Nanobody interface edits against a beta/gamma crystallin

The target is a beta/gamma crystallin from an unclassified Hyphomicrobiales bacterium, and the sequence used may be a single domain of it.

Target sequence: MNRYCALALLLFVGSWPAQAGSPADQGFRKLTGPQIRMVLVGKTFTDETHFSNRYKADGTIDGFSMGKKILNTWRIVTDELCITNSFGELCYAVWKKGTDVQLVYKYSDITLYGSIK

Starting nanobody: QVQLQESGGGLVQPGGSLRLSCAASGRTFIGYLVGWFRQAPGKGREFVASIGPDGGYTDYTDSVKGRFTISRDNAKNTMYLQMNNLKPEDTATYYCARWPWMYGGYVSEDIAHWGQGTQVTVSS

Here is the predicted structure of the unmutated complex.
Amino acid sequence: MNRYCALALLLFVGSWPAQAGSPADQGFRKLTGPQIRMVLVGKTFTDETHFSNRYKADGTIDGFSMGKKILNTWRIVTDELCITNSFGELCYAVWKKGTDVQLVYKYSDITLYGSIK
Amino acid sequence: QVQLQESGGGLVQPGGSLRLSCAASGRTFIGYLVGWFRQAPGKGREFVASIGPDGGYTDYTDSVKGRFTISRDNAKNTMYLQMNNLKPEDTATYYCARWPWMYGGYVSEDIAHWGQGTQVTVSS
Repeated sequence: MNRYCALALLLFVGSWPAQAGSPADQGFRKLTGPQIRMVLVGKTFTDETHFSNRYKADGTIDGFSMGKKILNTWRIVTDELCITNSFGELCYAVWKKGTDVQLVYKYSDITLYGSIK
Repeated sequence: QVQLQESGGGLVQPGGSLRLSCAASGRTFIGYLVGWFRQAPGKGREFVASIGPDGGYTDYTDSVKGRFTISRDNAKNTMYLQMNNLKPEDTATYYCARWPWMYGGYVSEDIAHWGQGTQVTVSS
């Protein structure tokens, strides 16, 4: 049952759907650099269960991941969102459909799903 | 489908060494945090070590610091755990895992991809 720390598994059953096709095939639009800033500044990107990250205008991210605070910064490079922390820096294309957002890393199968609130 | 294959476990005397490997196909580890967890009988799965996407960041649980070394070879899509000066309390099933770092250092079964495990037994 519990395989990690004392934290109970309180996960919502309705997880984000598995990636079946490109974000465009799912109706998402790729954002430009200025659009990424407009959409994220002052807002929270979250999957409701594992992370909640508030993007601040000064290039910092205020948030937590279950059980550990991670110091994140962000910047826009061309049309990508680059996020830096103690693990390194990764840059993502940002795709949006309504409040739903996908961060897509072009060098592997990493896609982070969530919504803007 | 992601497949992680651990190898290198076995029976070893106290003070001995083992090297665990975790191999995966394709570009399975690129951009991910990768790490080792262990589970002794009757206990939960516990963090052992992790390594960042470019190999610069490493982290270890206190009981293995100075004895275990994690490394990765992104060209071979393989991660390693060198275990030296093994003790009976290191006896466990060892699992490799990968997870995106947006989830932080915390790992749950629903966000990580896990191997099937390899047994390490430290006994005379």

The site combines a largely hydrophobic set of strand residues, including Phe45, Phe51, Ile83, Leu90, Leu103 and Leu112, with loops carrying His50, Met66, Asn85 to Gly88, and Tyr105 to Ile110. The starting nanobody meets it with all three CDRs. Numbering is sequential along each chain, with no antibody scheme applied.

All structures and changes in binding described here are computed, and none has been measured. Each mutant is built on and compared with the incumbent, the best design up to that point. Edited residues are always the binder's.

Mutant 1. Tyr32Met, Leu33Ile and Trp101Phe together are computed to be favorable. In CDR1, Met32 stays against target Ile110 without the tyrosine's hydrogen bond to target Asp109, and Ile33 still meets target Phe87. In CDR3, Phe101 keeps the tryptophan's contacts along target Asn85 and Phe87 to Leu90, adding a backbone hydrogen bond to Asn85. The smaller ring may seat better, but the pose shifts and no edit is isolated. All three carry forward.

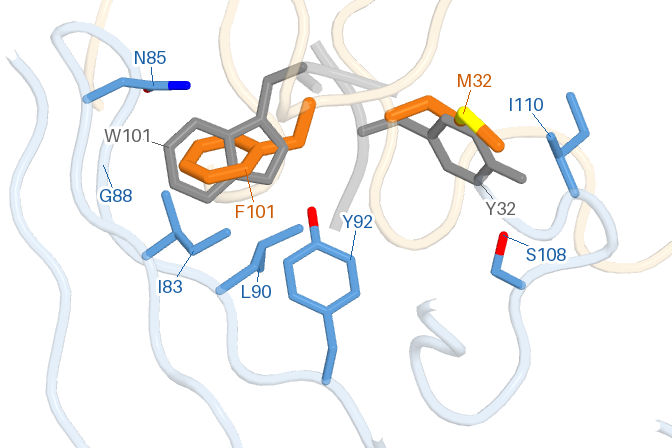
Trp101Phe and Tyr32Met near target Asn85, Leu90 and Ile110, with old side chains gray, new ones orange and target residues blue. The close-ups each come from a single predicted structure, whose polar contacts are dashed; the discussion ignores those that don't recur across predictions.

Mutant 2. With Gly52Ser in CDR2 and Gly105Ser in CDR3, predicted affinity is much lower. Both glycines only graze target Phe87; Ser52 now rests against it, while Ser105 remains marginal. These contacts do not explain the loss, though either site may need glycine's small size or backbone freedom.

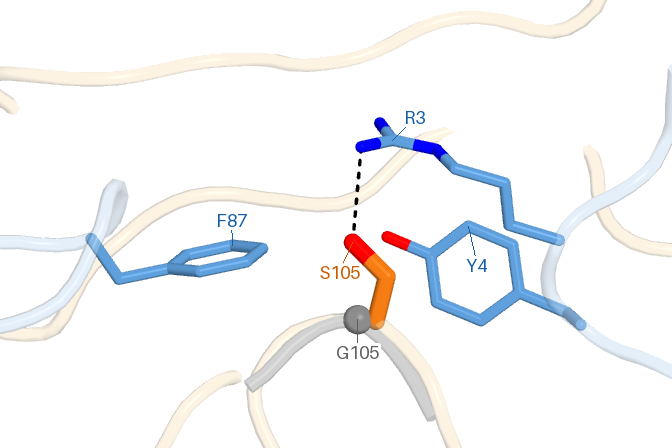
Gly105Ser with target Phe87, Arg3 and Tyr4.

Mutant 3. Gly56Arg, in CDR2, is superior by the score. Neither residue holds a lasting contact with the target, so the interface offers no direct explanation. An effect on loop shape or overall charge is possible. Arg56 joins the incumbent.

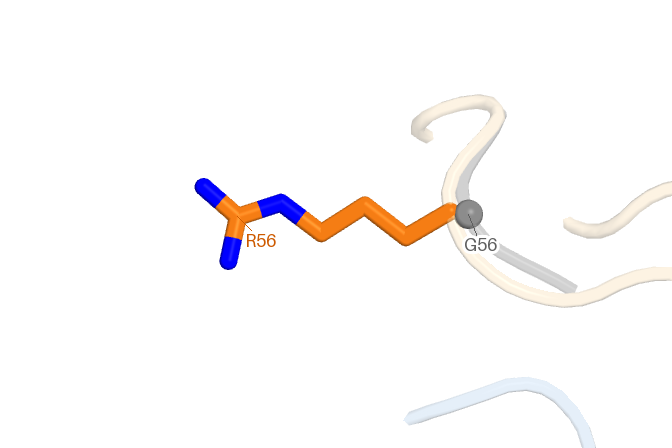
Gly56Arg, with no target residue close enough to be drawn.

Mutant 4. Met102Phe with Tyr103Glu, both in CDR3, is expected to reduce affinity sharply. In the incumbent, Met102 lies against target Phe45, Phe51, Ile83 and Leu112, and Tyr103 against target His50, Phe51 and Met66. The mutant cannot be placed reliably. A carboxylate would plausibly suit this nonpolar surface poorly, but the pair does not separate the two effects.

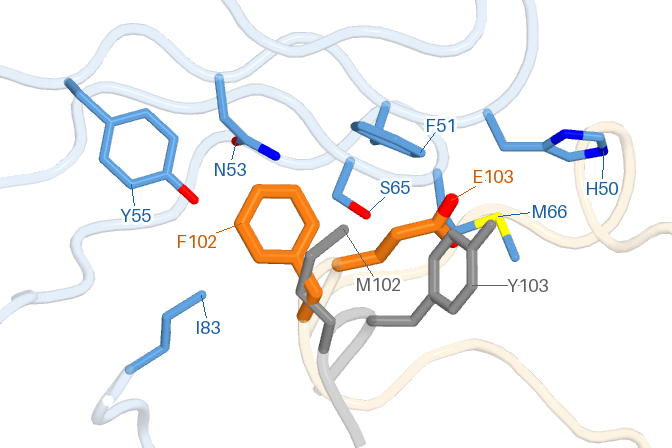
Met102Phe and Tyr103Glu near target His50, Phe51, Met66 and Ile83.

Mutant 5. The CDR3 pair Phe101Trp and Val107Leu is computed to be strongly unfavorable. Phe101 lines the target's Asn85 to Leu90 segment, whereas Val107 only brushes target Met66. No dependable pose emerges for the mutant. Added bulk may be the problem, although the starting design accommodates Trp101, so tryptophan alone is not established as the cause.

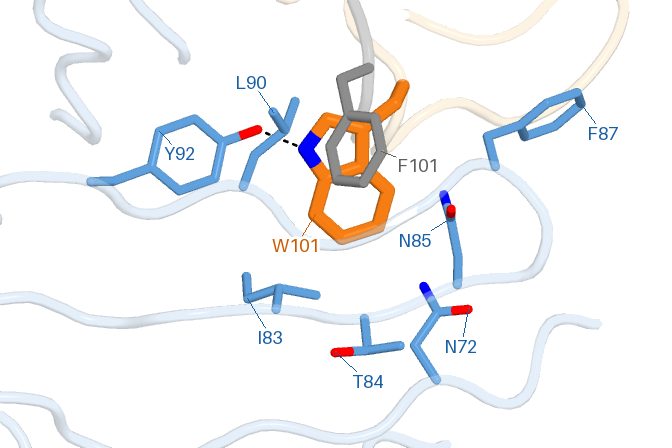
Phe101Trp near target Ile83, Asn85, Phe87 and Leu90.

Mutant 6. Ile30Gln, Ile51Gln and Tyr57Trp give a design far inferior by the score. In CDR1, Ile30 contacts target Tyr105, Tyr107 and Ser108, of which Gln30 retains only Tyr107. In CDR2, Gln51 loses a faint contact with target Phe87, while Trp57 stays on Phe87 and trades target Gly88 for Ser86, hydrogen bonding to its backbone. Binder Ser50 also leaves Phe87. The new bond seemingly cannot offset replacing two nonpolar side chains with amides.

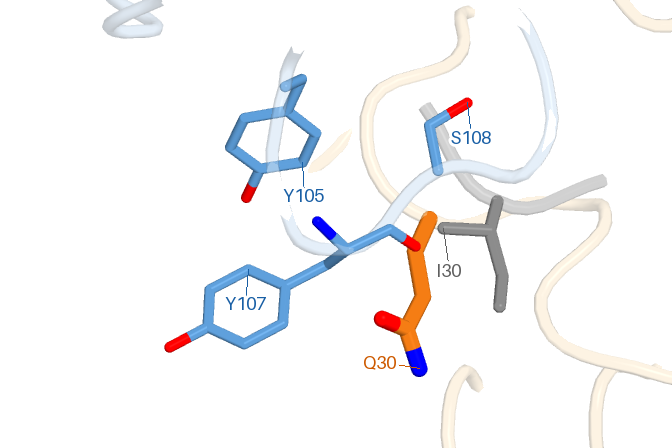
Ile30Gln beside target Tyr105, Tyr107 and Ser108.

Mutant 7. Predicted affinity is much lower for Met32Ile, Ser108Glu and Ile111Val. Ile32 still meets target Ile110. In CDR3, however, Val111 loses the isoleucine's packing on target His50 and Met66, and Glu108 loses the serine's light touch on both. Binder Met102 and Tyr103 also part from target Phe45 and Met66, respectively. Despite some new contacts elsewhere, this suggests a loosened CDR3.

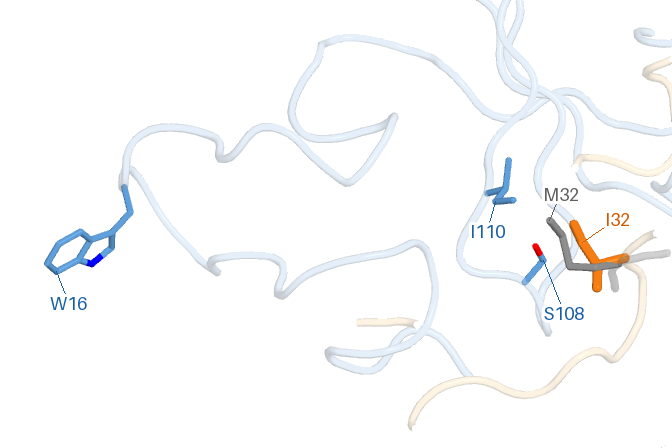
Met32Ile with target Ile110, Ser108 and Trp16.

Mutant 8. Tyr103Asn and Ser108Arg are expected to reduce affinity greatly. Asn103 hydrogen bonds to target Ser65 but gives up the ring's packing on target His50, Phe51 and Met66, and Arg108 finds no stable partner. Binder Met102 loses target Phe51, and binder Asp110 loses its hydrogen bond to His50. Together with mutant 4, this suggests that a smaller polar group cannot replace the ring at 103.

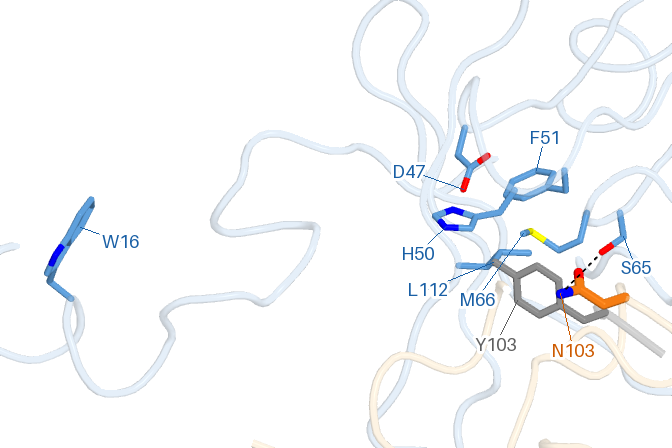
Tyr103Asn near target His50, Phe51, Ser65 and Met66.

Mutant 9. Ile33Met with Ser108Leu is far inferior by the score. Met33 remains on target Phe87, while Leu108 makes no persistent contact. Binder Ser50 leaves Phe87 and binder Tyr106 leaves target Met66 and Lys68, although hydrogen bonds appear from binder Arg27 to the target Tyr107 backbone and from the binder Met102 backbone to target Asn72. The scattered changes suggest a repositioning that cannot be assigned to either edit.

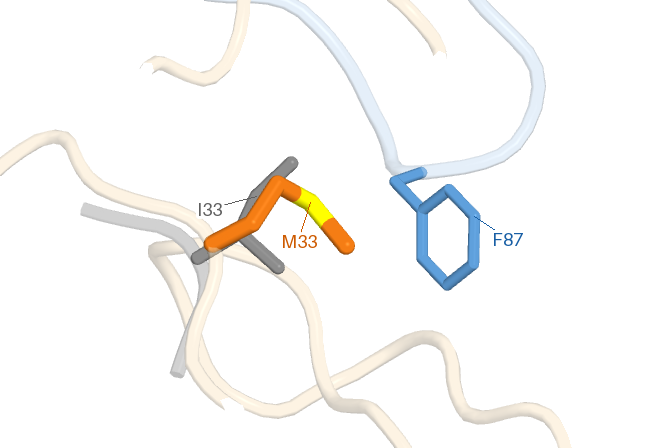
Ile33Met beside target Phe87.

Mutant 10. Arg27Tyr in CDR1 and Tyr106Asn in CDR3 leave predicted affinity essentially unchanged. Tyr27 replaces a salt bridge to target Asp109 with simple packing. Asn106 keeps target Met66 and Lys68 and exchanges target Ile70 for Ser65. Both positions appear tolerant, unless their effects cancel. The incumbent stays.

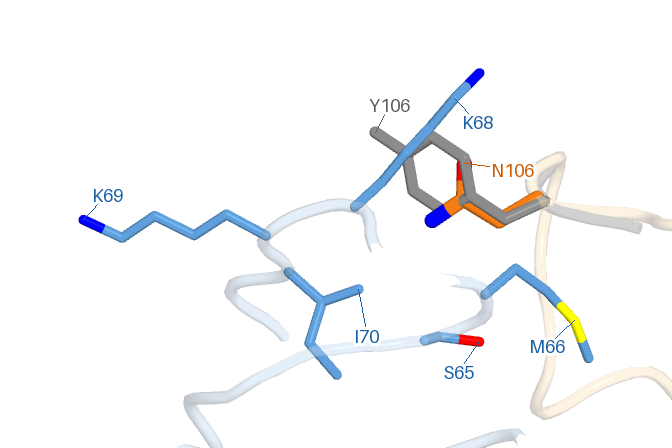
Tyr106Asn near target Ser65, Met66, Lys68 and Ile70.

Mutant 11. Met102Phe with Val107Pro is expected to enhance affinity. Phe102 retains target Phe45, Phe51, Ile83 and Leu112 and also reaches target Leu103, so the ring probably fills this hydrophobic patch more completely. Pro107 has no steady contact but may stiffen CDR3, and binder Tyr106 lets go of target Met66. Neither edit is isolated, though the result points to Glu103 as the likelier liability in mutant 4. Both carry forward.

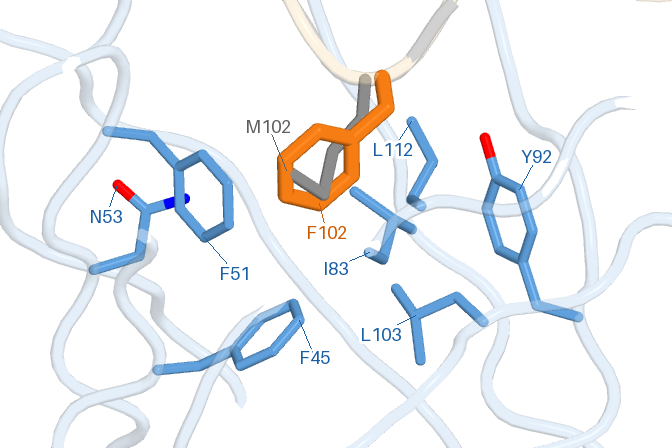
Met102Phe among target Phe45, Phe51, Ile83, Leu103 and Leu112.

Mutant 12. Ser50Thr, Phe102Leu and Gly104Thr are computed to be highly unfavorable. Thr50 in CDR2 keeps target Phe87, and Thr104 now presses on target Asn85 and Phe87. Leu102 gains a backbone hydrogen bond to target Ser65, as binder Tyr103 loses its own, and of the hydrophobic patch it holds only Ile83 and Leu112. Lost aromatic packing is a likely contributor, as is crowding at 104.

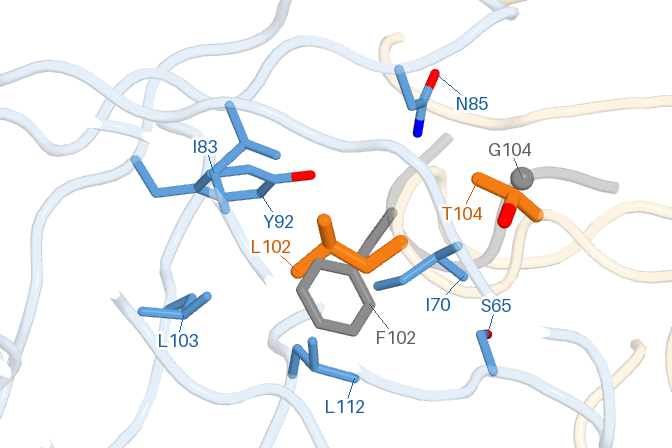
Phe102Leu and Gly104Thr near target Ser65, Ile83, Asn85, Leu103 and Leu112.

Mutant 13. For Gly31Lys, Arg98Lys and Ile111Leu, predicted affinity is far lower. In the incumbent, Gly31 of CDR1 sits just within reach of target Leu90 and Tyr105, Arg98 of CDR3 grazes target Ile110, and Ile111 rests on target His50 and Met66. The mutant's placement is too uncertain to show which change matters.

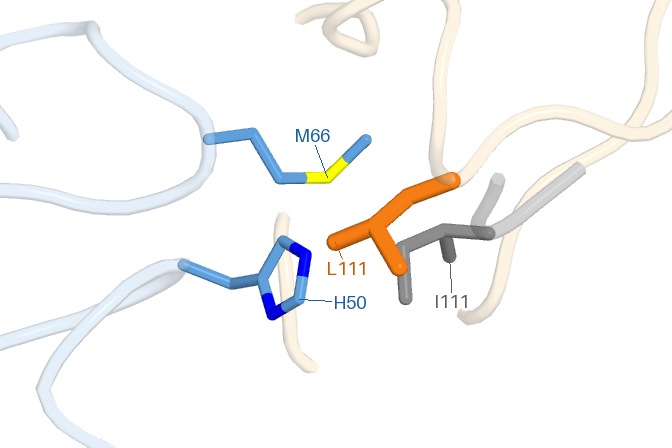
Ile111Leu with target His50 and Met66.

Mutant 14. Gly31Leu alone is markedly inferior by the score. The leucine packs against target Tyr105 and Ser108 and binder Thr28 gains target Ile110, but binder Ile30 comes off target Tyr107. A bulky side chain here probably displaces CDR1 or strains its backbone, which would also fit mutant 13.

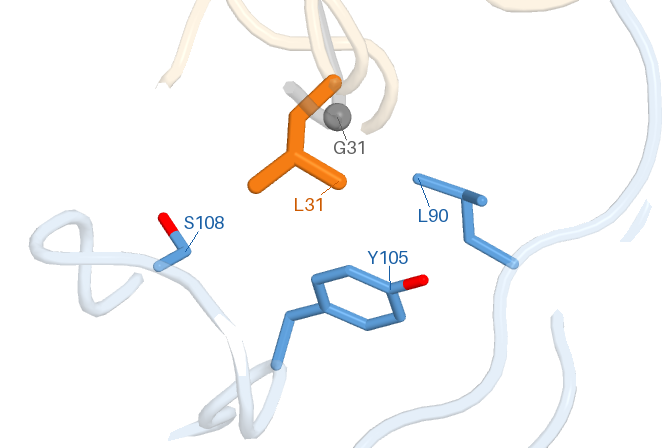
Gly31Leu near target Leu90, Tyr105 and Ser108.

Mutant 15. Ile30Arg, Phe101Trp and Ile111Ser are expected to reduce affinity severely. They alter the residues that cover target Tyr107, the target's Asn85 to Leu90 segment, and target His50 and Met66, respectively. With no trustworthy pose, the cause is unresolved, but two nonpolar contact residues turn polar at once.

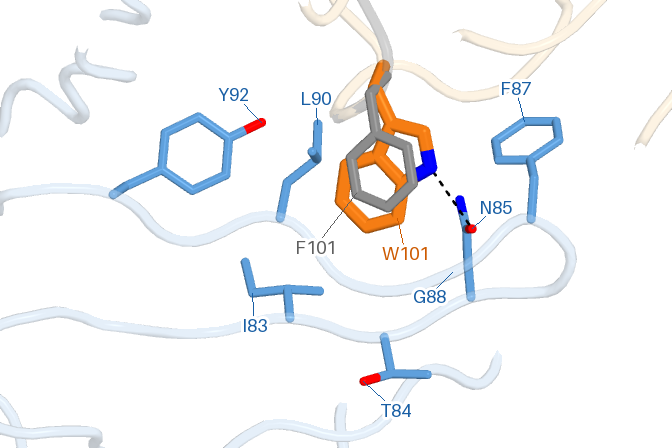
Phe101Trp with target Asn85, Phe87, Gly88 and Leu90.

Mutant 16. Tyr106Phe is computed to be about neutral. Removing the hydroxyl ends the contact with target Lys68, and binder Arg27 loses its salt bridge to target Asp109. As in mutant 10, neither that bridge nor tyrosine at 106 appears essential. The incumbent is retained.

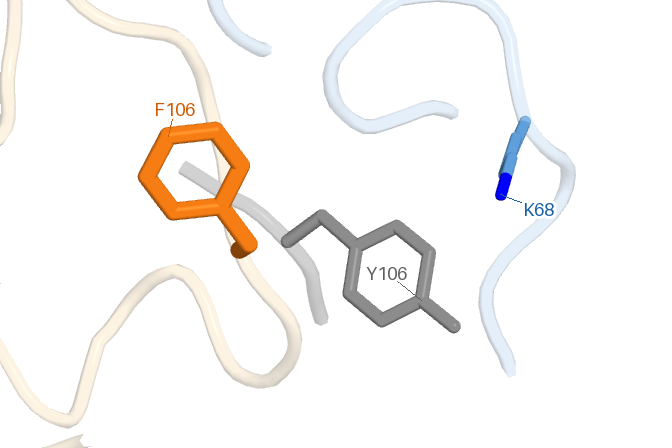
Tyr106Phe beside target Lys68.

Mutant 17. Gly31Arg with Ser108Val has much lower predicted affinity. Both original residues are small and lie at the edge of contact, Gly31 by target Leu90 and Tyr105, and Ser108 by target His50 and Met66. The model yields no reliable arrangement, but mutant 14 suggests that bulk at 31 could be enough to explain the loss.

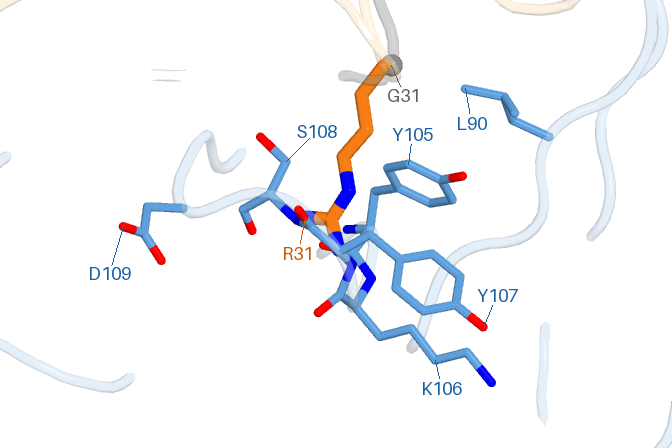
Gly31Arg, laid onto the incumbent's pose, near target Leu90, Tyr105, Tyr107 and Ser108.

The best design overall is mutant 11, which carries Tyr32Met, Leu33Ile, Gly56Arg, Trp101Phe, Met102Phe and Val107Pro. It is far superior to the start by the score, and its interface is modelled with confidence.

Final sequence: QVQLQESGGGLVQPGGSLRLSCAASGRTFIGMIVGWFRQAPGKGREFVASIGPDGRYTDYTDSVKGRFTISRDNAKNTMYLQMNNLKPEDTATYYCARWPFFYGGYPSEDIAHWGQGTQVTVSS

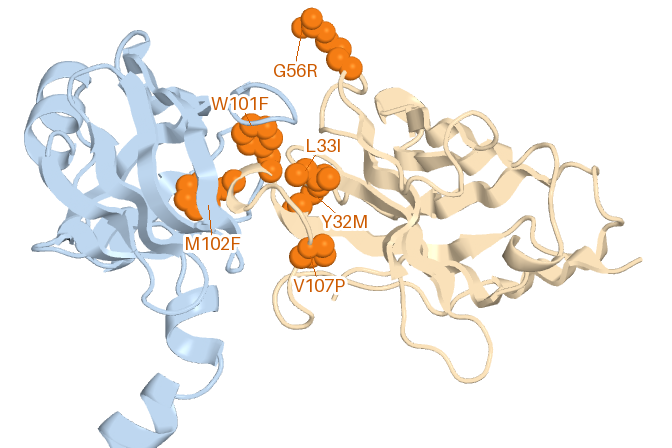
The final complex, with the target pale blue, the binder pale orange and side chains that differ from the start as orange spheres.

For this target, the predictions favor an aromatic CDR3 core: binder Phe101 along target Asn85 to Leu90, Phe102 on target Phe45, Phe51, Ile83, Leu103 and Leu112, and Tyr103 across target Phe51, Met66 and Leu112. Around it, they favor nonpolar cover from binder Ile30 on target Tyr107, Met32 on target Ile110, Ile33 on target Phe87, and Ile111 on target His50 and Met66. Binder Ser50 and Tyr57 also meet Phe87, and binder Asp110 hydrogen bonds to His50. Arg56 is favored without a direct contact, while binder positions 27 and 106 appear to leave room for variation.

The clearest thing to avoid is a bulky replacement for binder Gly31. The predictions also disfavor polar substitutions at binder 30 and 103, replacing binder Ile111, and enlarging binder Ser108 or the glycines at 52, 104 and 105, though these changes appear only in combinations. On balance, they favor preserving hydrophobic packing over trading it for a new hydrogen bond.